Student: How does a nanobody grip a surface where greasy side chains lie right beside acidic ones? Our target is the large ribosomal subunit protein uL23 from Thermoprotei.

Target sequence: MSVIRRFVLTEKALMLAEKENKITIIVDRSATKGVIKEQVEKLYGVKVEKVNTLITSRGEKKAIVKLAKENNAFDLLSRLGLL

Starting nanobody: QVQLVESGGGLVQAGGSLRLSCAASGFTLDYYILHWYRQAPGKEREWVAAIIIRTGVIHYADSVKGRFTISRDNAKNTVYLQMNSLKPEDTAVYYCNVLLFRNGRPDQKYWGQGTQVTVSS

Predicted structure:
């Protein structure tokens, strides 16, 4: 069962993908950074450099996931049909 | 109401060039992304390239980098895909698609009808 609920595709999230090679996702509140990294790598075939998490004002857990430089975040989102 | 119309497809020999157009109408935008996709018979749809209209930033799939170029004419609300050094494996129906944003959030996607590109060897 995946802890990933959805991608955040706001203009700000897309700027992070462009400028910093990061994807932004909403995950289960209970998801740890390690589990998020593992699942993103497994499900999307990428290498993850870093995961930062925060709780939004709506009570959701948001993860900002930096991909390793051999992967391109914008291209991933496009290949997945999310853009 | 949003409409996208692709044009410029045709038959060309390998090594040749074509320029596709995607003419857009019927929307007022804060921000949008225009994609080119293609689909060969019996295959899944494949992403080809994208342009972020506000910034002009362009992305290409690895299979087309160096051969395809996006450009645009804002006065005509048209985005072009220049396809050079065409190969038989580029044969497909090419679609443009836009993802519209409203208030910084994705709103809706729209697809054109497609234009056929056939590359003979």

Tutor: It has to cover the target's Leu14, Phe74 and C-terminal Leu83 while accommodating the carboxylates of Glu11, Glu18 and Asp75. All structures and binding effects here are computed, not measured. Numbering is sequential along each chain, with no antibody scheme, and every mutation is in the binder.

Student: What happens with R54K, L99V, N103G and R105E together?

Tutor: The design comes out behind the start in the prediction. Arg54 had a salt bridge to the target's Glu11, Leu99 lay against its Leu83 and Arg105 against its Thr10, while Asn103 had no steady partner. The variant has no reliable pose, so the cause is unresolved.

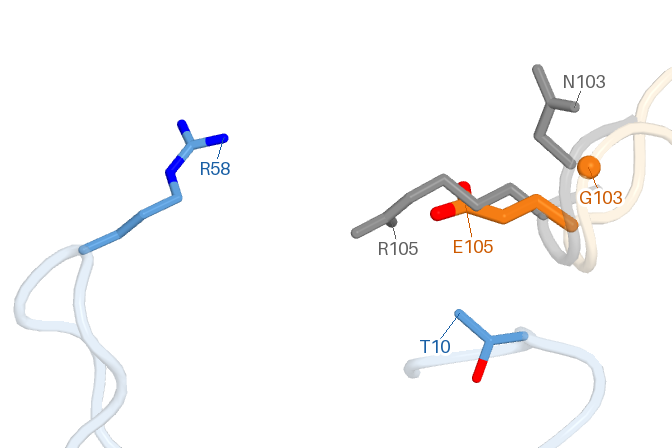
R105E and N103G near target Thr10 and Arg58, with old side chains gray, new ones orange and target residues blue. Only one of the repeated predictions is pictured each time, with dashes for its possible hydrogen bonds; a bond that most other predictions lack is treated as absent in the text.

Student: And I52V with F101V?

Tutor: The modelled interaction gets weaker. In the start, Ile52 of CDR2 rests on the target's Glu18 and Phe74, and Phe101 of CDR3 covers its Leu14. Both valines remove nonpolar surface, which may explain why the placement becomes uncertain.

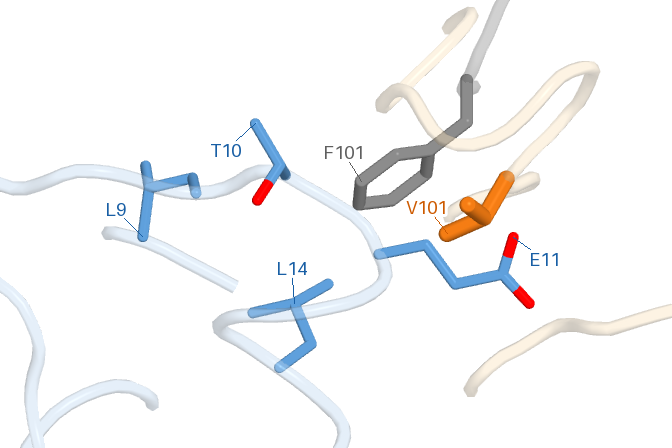
F101V beside target Leu9, Thr10, Glu11 and Leu14.

Student: What about I52Y, N97S, G104Q and K109T?

Tutor: That is a large predicted loss, with no dependable pose. Besides enlarging position 52, it replaces Gly104, whose backbone hydrogen-bonds to that of target Glu11, and Lys109, which bonds to the backbone of target Gly81 and Leu83. Asn97 had no regular contact. No single mutation can be blamed.

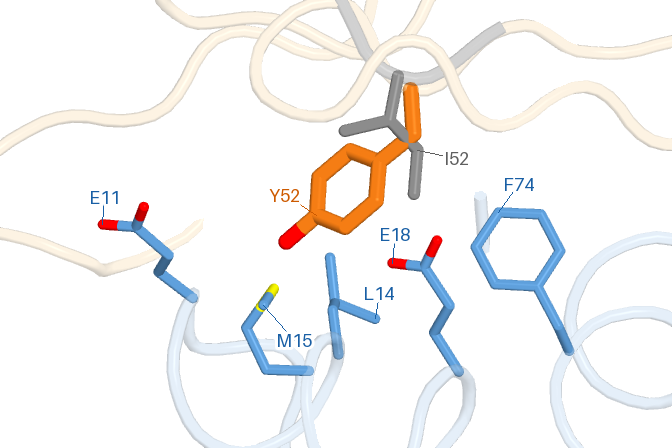
I52Y among target Glu11, Leu14, Met15, Glu18 and Phe74.

Student: How does V57R fare?

Tutor: It is predicted to improve binding and becomes the running best. Val57 in CDR2 only grazed the target's Glu18, whereas the long, positive arginine forms a salt bridge with it. That pairing apparently outweighs the packing lost between binder His59 and Glu18, and between binder Lys109 and target Leu83.

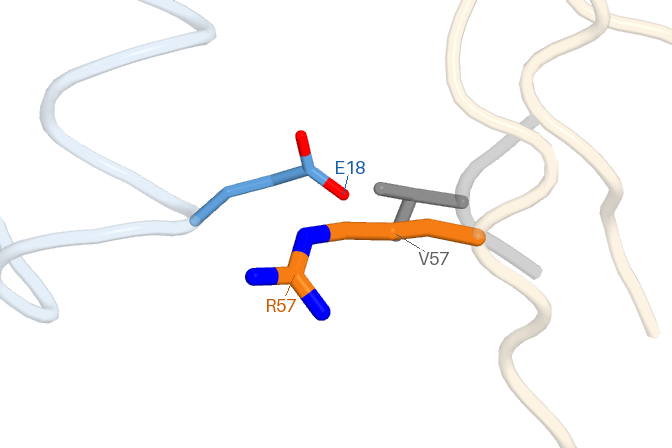
V57R next to target Glu18.

Student: Keeping Arg57, what do I52L and G104D do?

Tutor: They come out behind in the prediction. Leu52 fails to keep isoleucine's contacts with target Glu18 and Phe74, and binder Ile33 also loses Phe74. Where glycine made a backbone hydrogen bond, Asp104 puts a negative charge near target Glu11. Poorer fit and repulsion could both contribute.

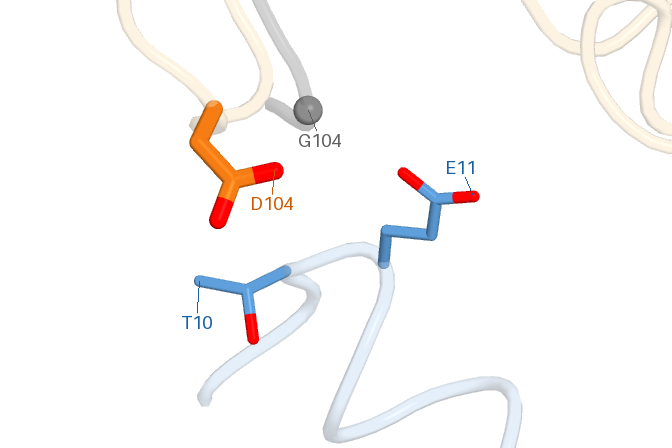
G104D near target Thr10 and Glu11.

Student: And F101K alone?

Tutor: It is predicted to impair binding. Lysine still lies against target Glu11 and Leu14, as phenylalanine does in the running best, but binder Tyr31 and Gly104 lose their contacts with Glu11, and His59 its hydrogen bond to target Glu18. Binder Ile33 picks up Leu83 and Thr55 bonds to Glu18, seemingly too little compensation. The ring may help seat the surrounding loops.

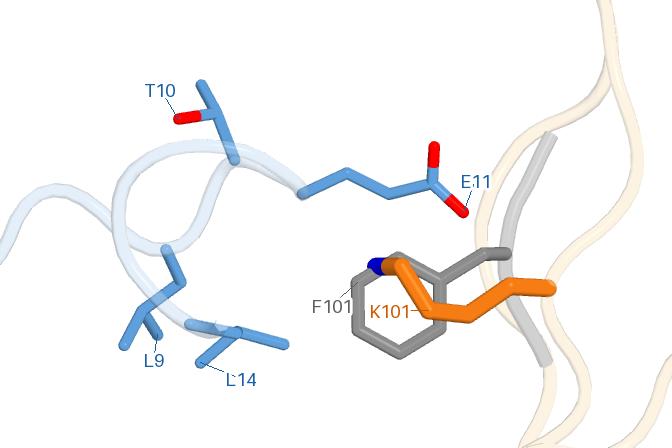
F101K with target Leu9, Thr10, Glu11 and Leu14.

Student: Suppose we combine I52Y, L99M, F101I and R105G.

Tutor: The modelled interaction gets much weaker, and no trustworthy pose emerges. Arg105 only brushed target Thr10, but the other mutations reshape the nonpolar contacts with Phe74, Leu83 and Leu14 all at once. Their effects cannot be separated.

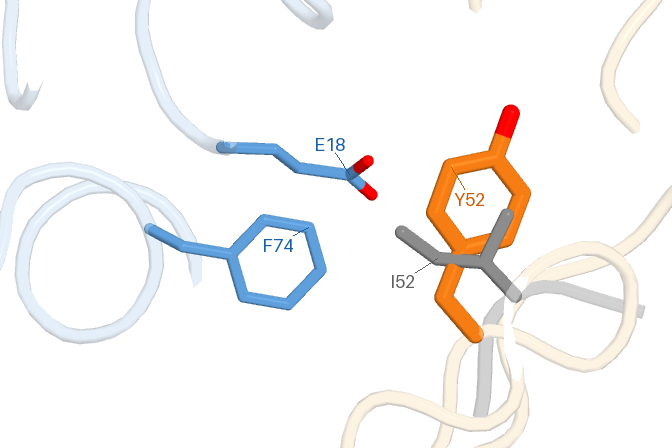
I52Y beside target Glu18 and Phe74.

Student: What does Y31L do?

Tutor: The prediction is essentially unchanged, so Tyr31 stays. Leucine at this CDR1 position leans on the target's Glu11 as tyrosine did, suggesting that the aromatic ring is dispensable here.

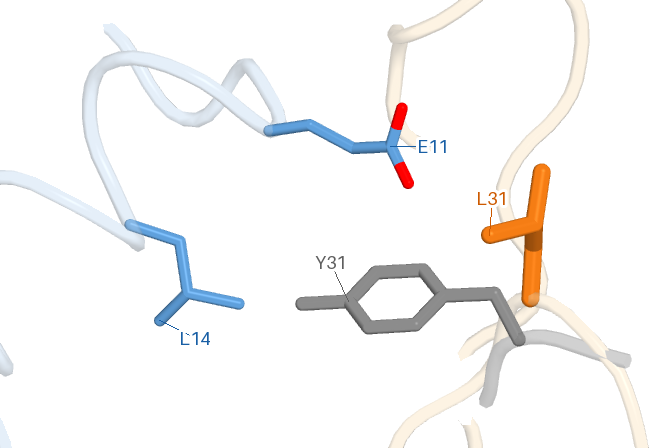
Y31L near target Glu11 and Leu14.

Student: And F101N?

Tutor: It falls far behind in the prediction, without a convincing pose. Short, polar asparagine probably cannot replace the ring against target Glu11 and Leu14. Lysine at least had a long hydrocarbon stem, which may be why its predicted loss was smaller.

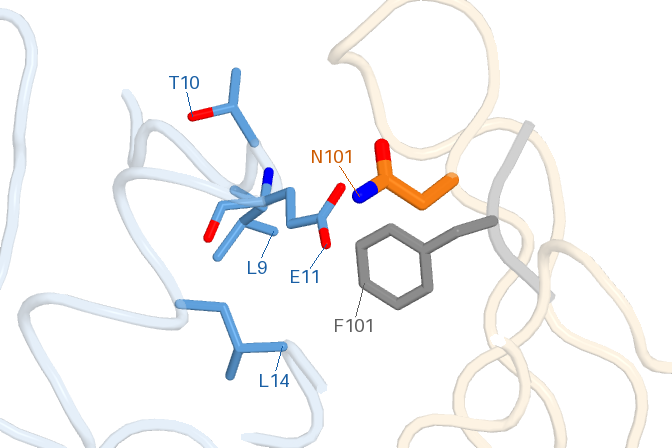
F101N facing target Leu9, Thr10, Glu11 and Leu14.

Student: How about I52F by itself?

Tutor: That is predicted to impair binding severely. Isoleucine fitted against target Glu18 and Phe74, while the variant cannot be placed with confidence. I infer that there is too little room for a ring, which would also fit both designs containing Tyr52.

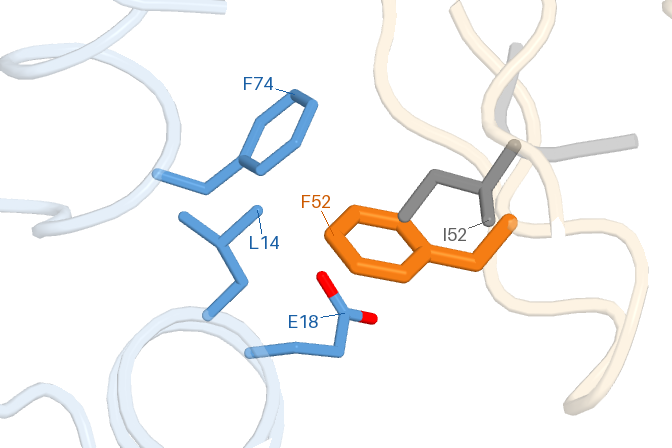
I52F among target Leu14, Glu18 and Phe74.

Student: What of I52A with L99A?

Tutor: The result is a large predicted loss, and the pose is unresolved. Alanine's methyl group probably leaves gaps where Ile52 met target Phe74 and Leu99 met target Leu83, though either mutation might dominate.

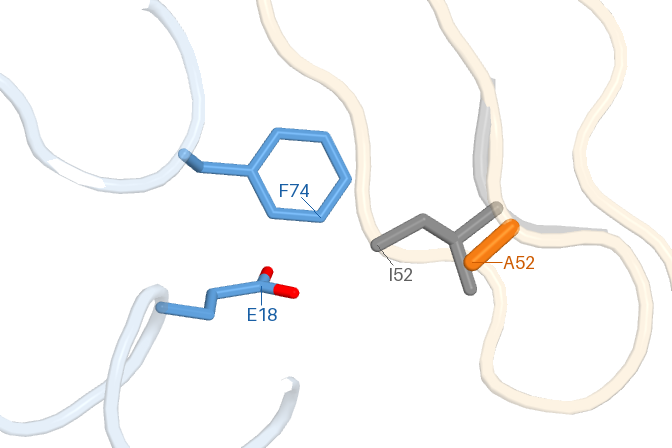
I52A near target Glu18 and Phe74.

Student: And G104T with R105L?

Tutor: The modelled interaction weakens. Yet Thr104 keeps the backbone hydrogen bond to target Glu11 and adds packing, and Leu105 sits more fully on target Thr10 than arginine did. The contacts don't explain this result, although glycine may permit a loop shape that threonine strains.

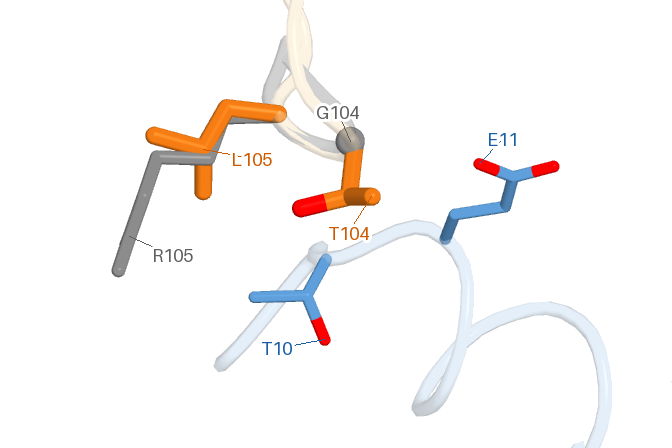
G104T and R105L alongside target Thr10 and Glu11.

Student: What happens with H59D?

Tutor: Predicted binding drops sharply, and no credible pose remains. His59 in CDR2 hydrogen-bonds to the target's Glu18 and Asp75 and rests on its Phe74. Aspartate removes the ring and the hydrogen-bond donor, and would likely be repelled by both acids.

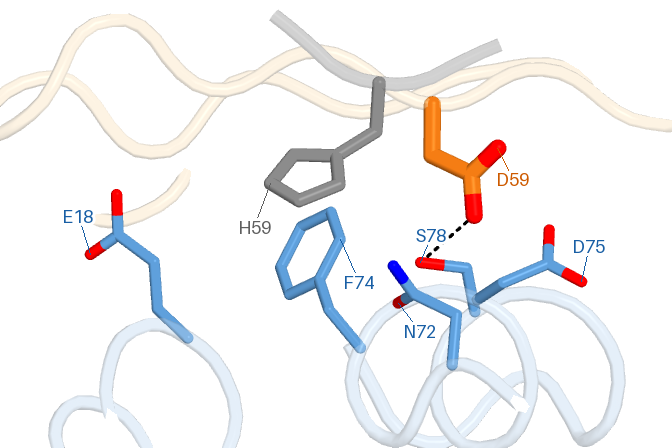
H59D with target Glu18, Asn72, Phe74, Asp75 and Ser78.

Student: And I52V on its own?

Tutor: The prediction comes out about level, and Ile52 is retained. Valine, also branched at its beta carbon, preserves the contacts with target Glu18 and Phe74. This hints that F101V drove the earlier predicted loss of that pair, although that design lacked Arg57.

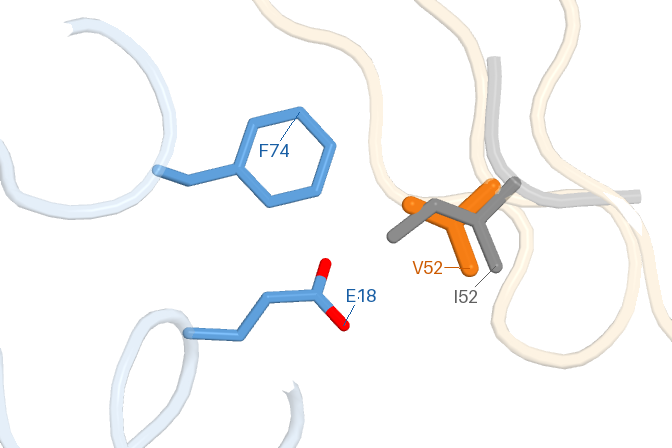
I52V against target Glu18 and Phe74.

Student: What about Y31N with R105E?

Tutor: That is a predicted gain, and the new running best. Asn31 hydrogen-bonds to target Glu11 where tyrosine merely packed, while Glu105 skims target Thr10 just as arginine did. An amide donor suits a carboxylate, making Asn31 the plausible source, but neither mutation is tested alone.

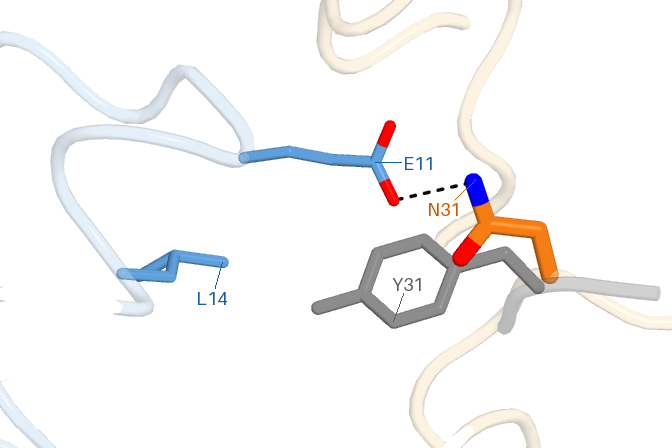
Y31N beside target Glu11 and Leu14.

Student: From there, how do I33A, H35L, A50M and N97G fare?

Tutor: They come out far behind in the prediction, with no settled pose. Ile33 and Ala50 both contacted target Phe74, His35 bonded to target Ser78 and lay against Leu83, and Asn97 just reached Leu83. A cavity at 33, a lost hydrogen bond at 35 or crowding at 50 could each be responsible.

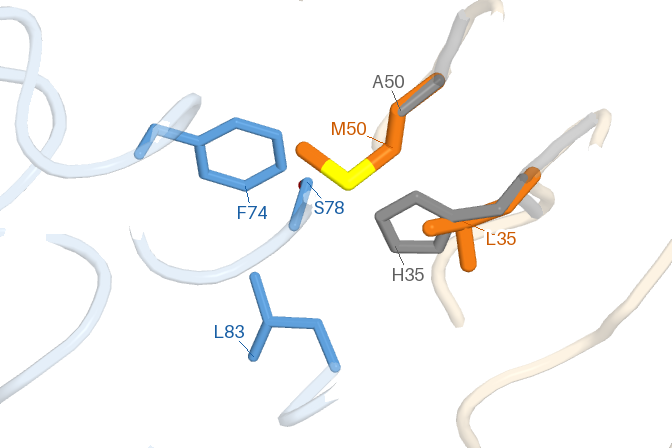
H35L and A50M, laid onto the earlier design's pose, near target Phe74, Ser78 and Leu83.

Student: And L99V, P106I, D107A and Q108G?

Tutor: The modelled interaction gets stronger, so all four join the running best. Val99 still meets target Leu83. Ile106 only grazes target Leu9 and Leu82, whereas proline packed against Leu9, and positions 107 and 108 have no steady contact before or after.

Elsewhere, binder Ile33 gains target Leu14, His35 trades Ser78 for the backbone of Leu83, and Lys109 moves its backbone bond from Leu83 to Leu82. The altered CDR3 may let the interface settle differently, but no one mutation earns the credit.

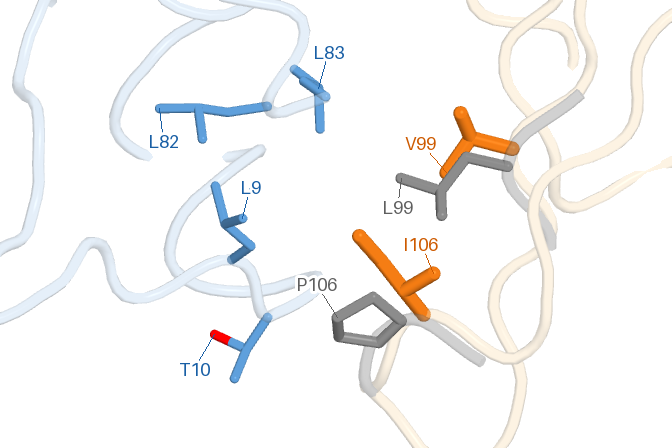
P106I and L99V with target Leu9, Thr10, Leu82 and Leu83.

Student: What does I52V do in this background?

Tutor: There is no appreciable predicted change, so the running best stands. Valine again keeps the contacts with target Glu18 and Phe74, and binder Ile106 now rests on target Leu9, without evident benefit.

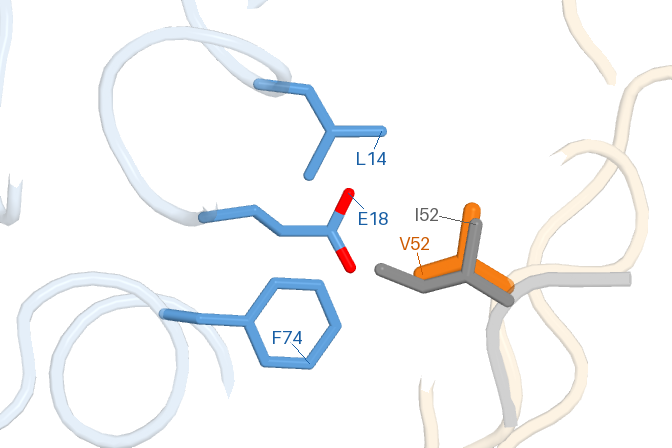
I52V near target Leu14, Glu18 and Phe74.

Student: Which design is best overall?

Tutor: The one carrying Y31N, V57R, L99V, R105E, P106I, D107A and Q108G. It comes out far ahead of the start in the prediction, with a confidently modelled interface.

Final sequence: QVQLVESGGGLVQAGGSLRLSCAASGFTLDNYILHWYRQAPGKEREWVAAIIIRTGRIHYADSVKGRFTISRDNAKNTVYLQMNSLKPEDTAVYYCNVVLFRNGEIAGKYWGQGTQVTVSS

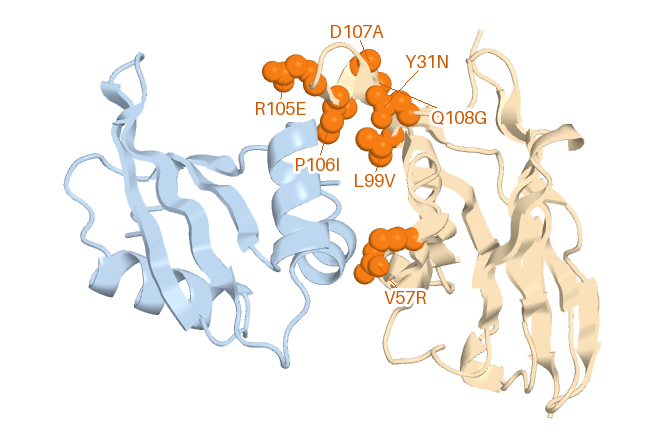
The whole final complex, with the target pale blue, the binder pale orange and side chains that differ from the start as orange spheres.

Student: So what does this target want from a binder?

Tutor: The predictions favor positive charges and hydrogen-bond donors facing its acids. Binder Arg57 pairs with Glu18, and His59 bonds to Glu18 and Asp75. The target's Glu11 is met by Arg54, Asn31 and the backbone of Gly104.

On the nonpolar patches, they favor a close fit: phenylalanine at binder position 101 over Leu14, isoleucine or valine at 52 against Phe74, and an aliphatic side chain such as valine at 99 against Leu83. The best model also sets binder Ile33 and Ala50 on Phe74, His35 and Lys109 on the target's C-terminal backbone, and framework Tyr37 and Trp47 along the helix bearing Ser78, though none of these is tested singly.

The predictions argue most clearly against a ring at 52, lysine or asparagine at 101, and aspartate at 59. Replacing Gly104 also looks unfavorable, but that evidence comes only from combined mutations.